Side-chain swaps in a minibinder against a PadR transcription regulator

The target was the transcription regulator PadR N-terminal domain-containing protein from Alphaproteobacteria.

Target sequence: MRLLVLAMLAETPRHGYEIIKAIEERFGGSYSPSPGVIYPTLAWLDDMGYAVVEAESGARKRYRVTPEGEAFLTANRAAADDLLARGAHGEGGRRPDMPPPVLRAMENLKLAMRLRLRTGPLDETAAEAIASALDAAALAVERSR

Starting minibinder: GMSLDEFMESQEARMSARFAVVKRGIEEAGDELSEDDVRDITDAAGDEFMREFRANFRAWRAA

The predicted pose of the binder on its target:
Amino acid sequence: MRLLVLAMLAETPRHGYEIIKAIEERFGGSYSPSPGVIYPTLAWLDDMGYAVVEAESGARKRYRVTPEGEAFLTANRAAADDLLARGAHGEGGRRPDMPPPVLRAMENLKLAMRLRLRTGPLDETAAEAIASALDAAALAVERSR
Amino acid sequence: GMSLDEFMESQEARMSARFAVVKRGIEEAGDELSEDDVRDITDAAGDEFMREFRANFRAWRAA
């Protein structure tokens, strides 16, 4: 999410609501992030100095990318381009050289979790089972040649 | 202490709770609100959160 928001601001300065709409339009309406995700992300970018509020008449604040934010986006350009091309993946930390089979599997995992959380909260037993599966996957990743 | 990722998740929960109240009010008003009204209400809630975030982040760093 952080890279995606930063990429939207690098295109043009935007208000928070406009970032939500811009992401929705970029993904053809198939994905619309909530304010509950966007504003904390924007707050973090502002605090890190990657985004800054432009002066504007009226009460609404418009954000723009800083030179530091552009450098961060450039350092993660392949991951940012992949997010824009494939739809919403997780935050920064995705590697730009991740092979398509791995990216597909990660996307399937995110979808599975989203659907499971929609059916109800995770109790301790379910959370432990899911955590165990993820730990096993992490070990398999470490063992890959 | 709480990791950065855990801190950010807590801030997402805070903003989501705030916006759930705002969203319910928008839905109760129905067609009386324009898209511009919804935008302004949403941005106002977001700007209030931005001010709170600075205090919360400072407190998290000090812990």

Every structure and binding outcome described here was predicted by computer rather than measured.

Trial 1. F49V, in binder helix 2, was computed to be neutral, so the starting design remained the parent sequence, the best so far. The smaller valine kept touching target Pro40 but lost target Tyr39. Binder Phe19 and Thr42 picked up that tyrosine, which may have compensated.

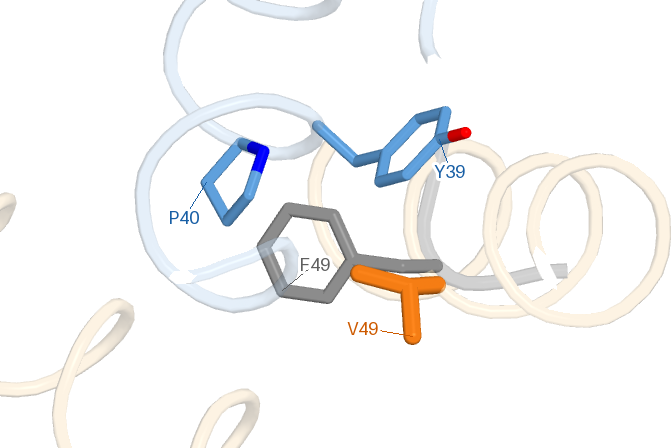
F49V near target Tyr39 and Pro40, with the old binder laid onto the new pose, the old side chain gray, the new one orange and target residues blue. Dashes in these pictures mark polar contacts in a single prediction; some don't hold up in repeat predictions, and the text doesn't count them.

Trial 2. R39M/G46V/F53I, all in helix 2, was computed to be unfavorable and was dropped. Met39 lost target Tyr17, Val46 pressed against target Tyr39, which glycine had only grazed, and Ile53 traded target Trp44 for Tyr39 and Pro40. The pose shifted, and binder Thr42 and Asp43 also lost Tyr17. No single swap could be blamed.

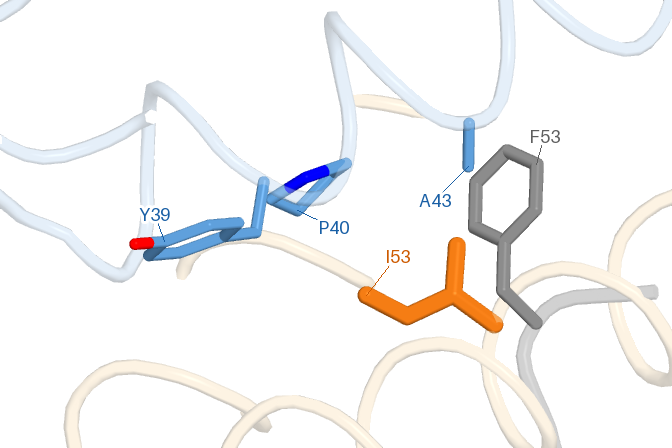
F53I with target Tyr39, Pro40 and Ala43, the old binder overlaid on the new pose.

Trial 3. The helix 2 swap M50Q was computed to be favorable and entered the parent sequence. Methionine had rested against target Leu42, Ala43 and Tyr63. Glutamine lay against target Tyr39 and Ala43 and hydrogen-bonded to Tyr63 and the Tyr39 backbone. Its amide probably satisfied polar groups that methionine could only cover.

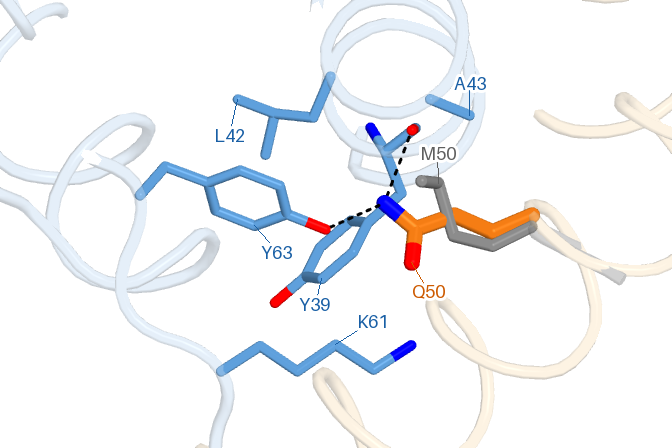
M50Q overlaid beside target Tyr39, Leu42, Ala43, Lys61 and Tyr63.

Trial 4. For R39F in helix 2, the computed effect was neutral, and the swap was not kept. Arginine had touched target Tyr17 and Arg60, placing like charges close together. Phenylalanine removed that repulsion and added target His15 and Glu18, while binder Asp36 engaged Arg60 and binder Val38 met Tyr17. These contacts did not explain the absence of a gain.

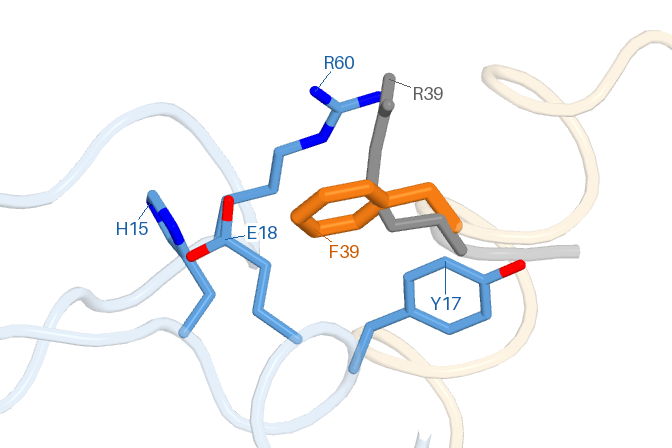
R39F among target His15, Tyr17, Glu18 and Arg60.

Trial 5. F19V, in helix 1, was computed to make little difference, and the parent sequence stood. The ring had leaned on target Pro35, whereas valine hardly reached the stretch from Ser34 to Gly36. Binder Met8 also lost target Trp44, while binder Val38 gained target Tyr17. The ring appeared dispensable.

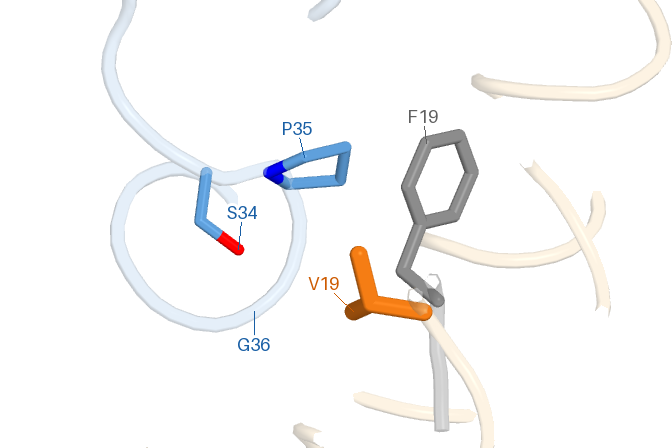
F19V overlaid near target Ser34, Pro35 and Gly36.

Trial 6. The charge reversal R39E was computed to be neutral and was set aside. Glutamate still touched target Tyr17 and turned the repulsion with target Arg60 into a salt bridge. Such pairs must compete with water, which may be why this one added little.

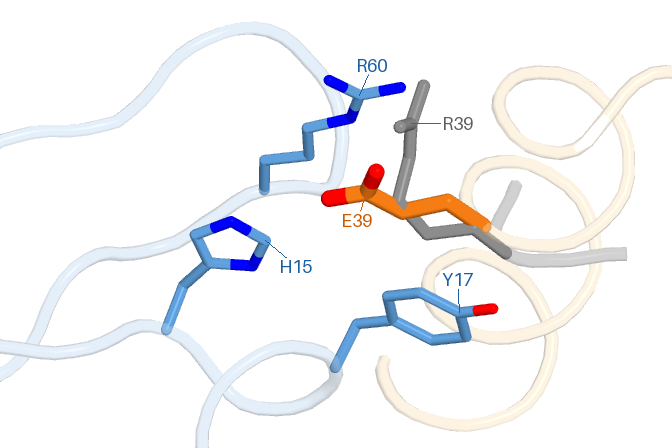
R39E beside target His15, Tyr17 and Arg60.

Trial 7. D43E, in helix 2, was computed to be favorable and was carried forward. Aspartate had hydrogen-bonded to target Tyr39 and touched target Arg60. Glutamate gave up that hydrogen bond in this model, but reached target Tyr17 and formed a salt bridge with Arg60. With the charge unchanged, the extra methylene's reach was the likely benefit.

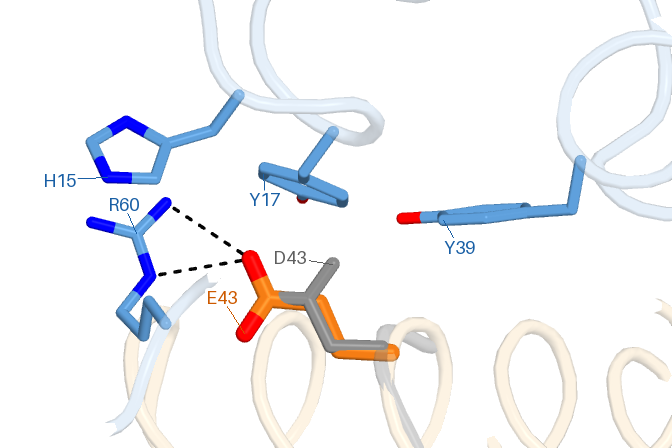
D43E with target His15, Tyr17, Tyr39 and Arg60.

Trial 8. With F19W, the computed outcome was neutral, so Phe19 stayed. Tryptophan sat against target Pro35 as phenylalanine had, and its larger ring found no new partner. Elsewhere, binder Asp47 lost its salt bridge to target Lys61.

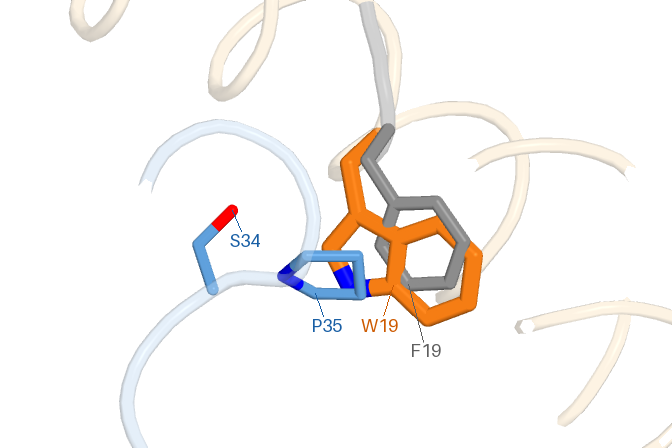
F19W next to target Ser34 and Pro35.

Trial 9. The helix 1 combination E12Y/S16N/F19W was computed to be neutral and was not adopted. Glu12 had touched only target Val37, while Tyr12 also covered target Pro40 and hydrogen-bonded to Thr41. Asn16 preserved serine's hydrogen bond to target Ser34, and Trp19 stayed on target Pro35. Why the added contacts brought no gain was unclear.

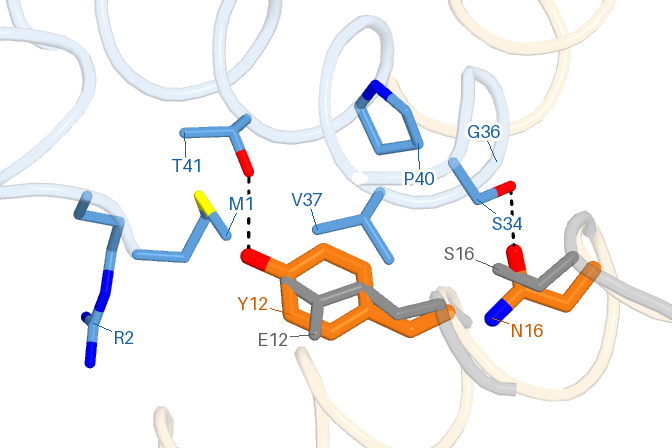
E12Y and S16N with target residues including Ser34, Val37, Pro40 and Thr41.

Trial 10. E12Y/K23E/R39F was computed to be favorable, and all three swaps joined the parent sequence. Tyr12 again added target Pro40 and Thr41, and Phe39 added target His15 and Glu18. Position 23, in helix 1, had no lasting target contact with either charge. Binder Asp36 gained a backbone hydrogen bond and a salt bridge with target Arg60, binder Glu43 lost its bridge there, and binder Val38 met target Tyr17. Since E12Y and R39F had each appeared in neutral trials, the gain may have needed the combination, the changed charge or the presence of Glu43.

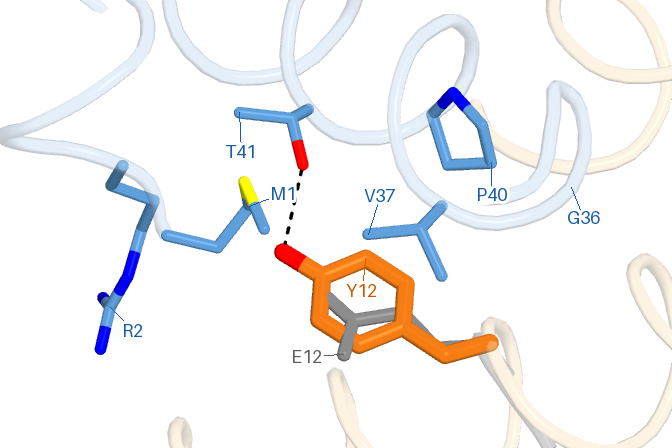
E12Y with target residues including Val37, Pro40 and Thr41.

Trial 11. A44V, in helix 2, came out neutral in the computation and was left behind. Like alanine, valine only brushed Ala59 in a target loop. Binder Phe49 gained target Pro40, while binder Glu43 slipped off target Tyr17.

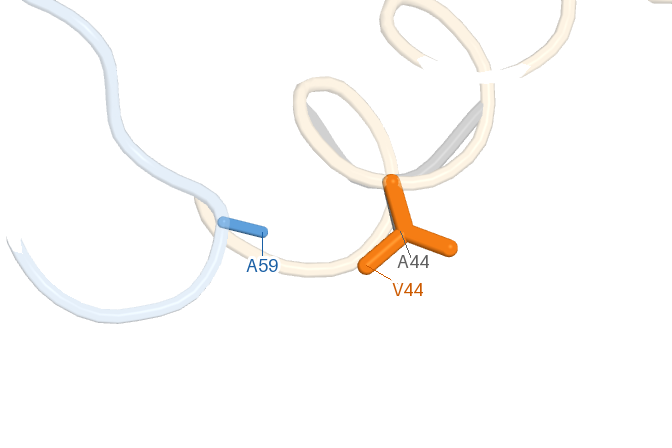
A44V opposite target Ala59.

Trial 12. A44R was computed to be neutral too, leaving the parent sequence unchanged. The longer side chain made fuller contact with target Ala59, but binder Glu43 again stopped resting against target Tyr17. Binder position 44 seemed peripheral.

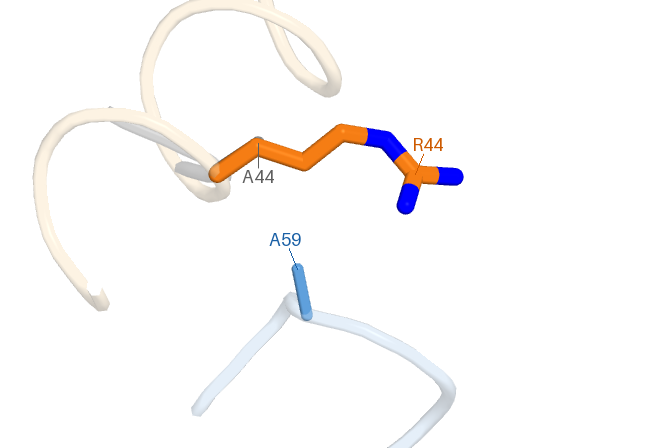
A44R opposite target Ala59.

Trial 13. M15E, in helix 1, was computed to be strongly unfavorable and was discarded. Glutamate lay against target Gly36 and Pro40 just as methionine had, and binder Phe57 lost target Meg48's contact. Neither glycine nor proline offers a side-chain partner for a carboxylate, so the probable cost was stripping water from an unpaired charge.

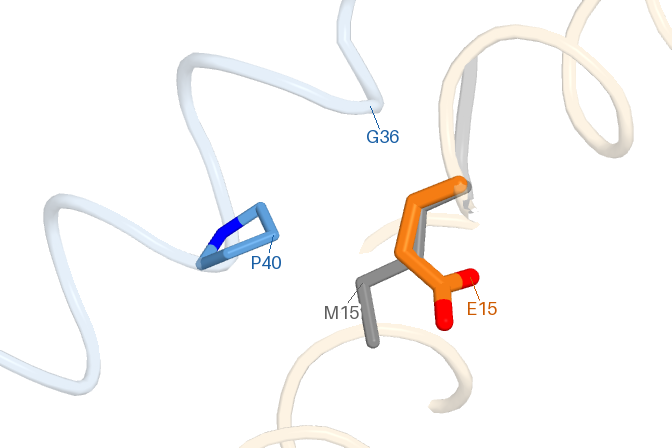
M15E overlaid against target Gly36 and Pro40.

Trial 14. For F39E/T42I/Q50E, in helix 2, the computed result was unfavorable, and the parent sequence held. Glu39 formed a salt bridge with target Arg60 but lost His15 and Glu18, and binder Asp36 and Val38 let go of target Arg60 and Tyr17. Ile42 kept threonine's partners. Glu50 paired with target Lys61 but lost the hydrogen bond to the target Tyr39 backbone, plausibly because a carboxylate cannot donate one. The new salt bridges apparently did not repay the losses, though no swap was isolated.

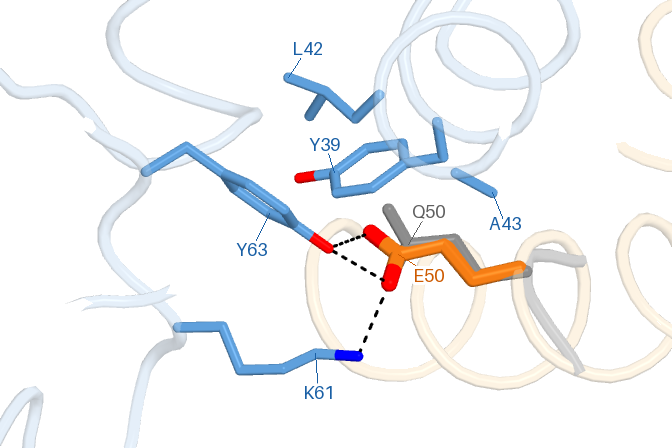
Q50E overlaid beside target Tyr39, Leu42, Ala43, Lys61 and Tyr63.

Trial 15. F39W/D40K/T42I, also in helix 2, was computed to be unfavorable and went no further. Trp39 lost target His15 and Glu18, Lys40 forfeited aspartate's salt bridge to target Arg60, and Ile42 kept target Pro35 but lost Tyr17 and Tyr39. Placing a base near Arg60 could have hurt, but so could the bulkier ring or T42I, which this trial shared with the previous one.

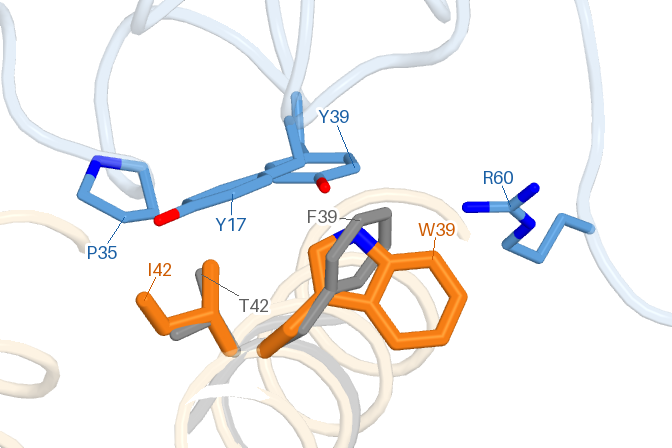
F39W and T42I overlaid near target Tyr17, Pro35, Tyr39 and Arg60.

Trial 16. Y12F was computed to be neutral, and tyrosine was retained. Phenylalanine still covered target Val37 and Pro40 but lacked the hydroxyl that bonded to target Thr41, suggesting that this hydrogen bond contributed little.

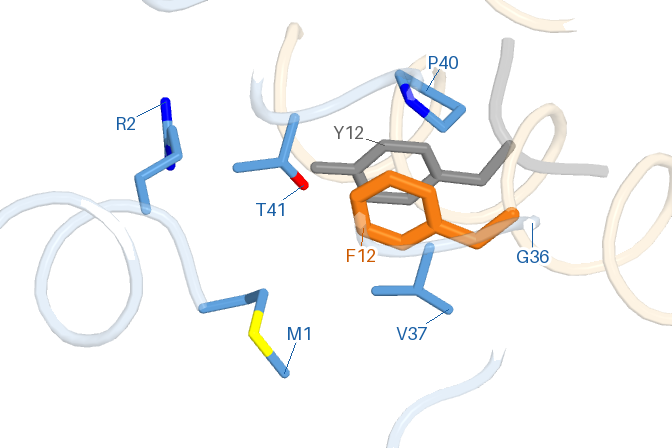
Y12F with target residues including Val37, Pro40 and Thr41.

Trial 17. The computation gave a neutral result for D47E in helix 2, so aspartate stayed. Both acids formed a salt bridge with target Lys61, whose flexible side chain could presumably accommodate either length.

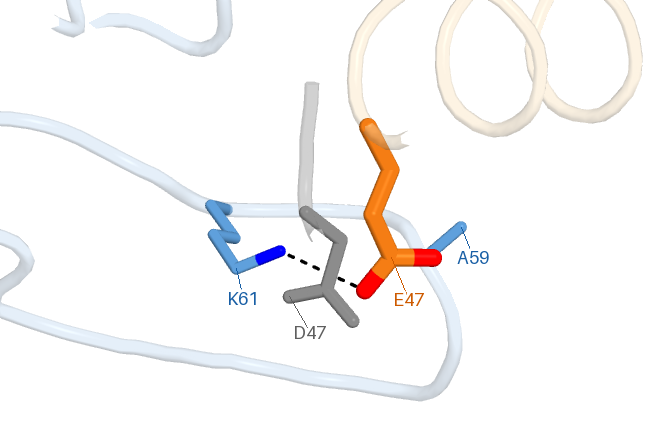
D47E near target Ala59 and Lys61.

Trial 18. E43F was computed to be strongly unfavorable and was rejected. In the parent sequence, Glu43 by now hydrogen-bonded to the target backbone at Gly16, Tyr17 and Lys61, and to target Tyr39. The variant could not be placed reliably on the target, so its contacts were unknown. A bulky ring unable to make those bonds probably disrupted a polar anchor.

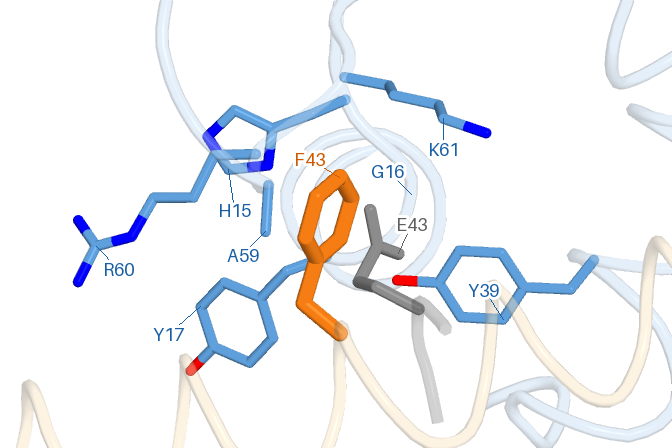
E43F with target residues including Gly16, Tyr17, Tyr39, Arg60 and Lys61.

The best design overall came from trial 10 and carried E12Y/K23E/R39F/D43E/M50Q. It was computed to be far more favorable than the start, with a confidently predicted interface.

Final sequence: GMSLDEFMESQYARMSARFAVVERGIEEAGDELSEDDVFDITEAAGDEFQREFRANFRAWRAA

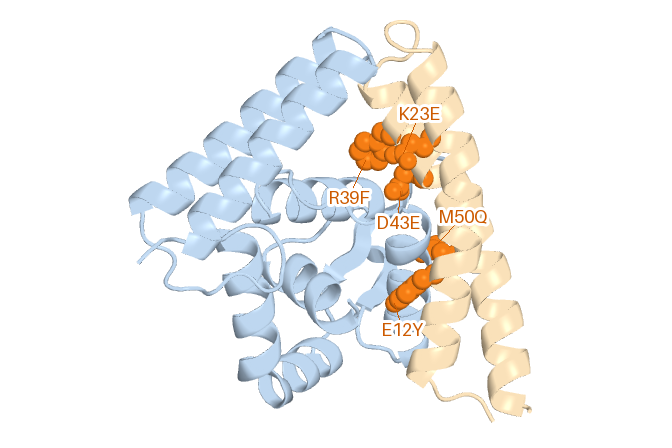
The final complex, with the target pale blue, the binder pale orange and the side chains that differ from the start as orange spheres.

For this target, the predictions favored well-placed polar groups on binder helix 2: glutamate at 43, reaching the target backbone around Gly16 and Tyr17, and glutamine at 50, bonding to target Tyr63 and the Tyr39 backbone. On helix 1, they favored nonpolar methionine over an acid at 15, against target Gly36 and Pro40. Aromatic rings at binder positions 12 and 39 were favored only as a set with Glu23. The best model also kept binder Thr42 and Phe53 against the target, with acids at binder positions 36, 40 and 47 facing target Arg60 and Lys61. Binder positions 19, 44 and 49 tolerated the swaps tried. The predictions argued most strongly against a negative charge at 15 or a hydrophobic ring at 43, and an extra salt bridge or contact did not reliably improve predicted binding.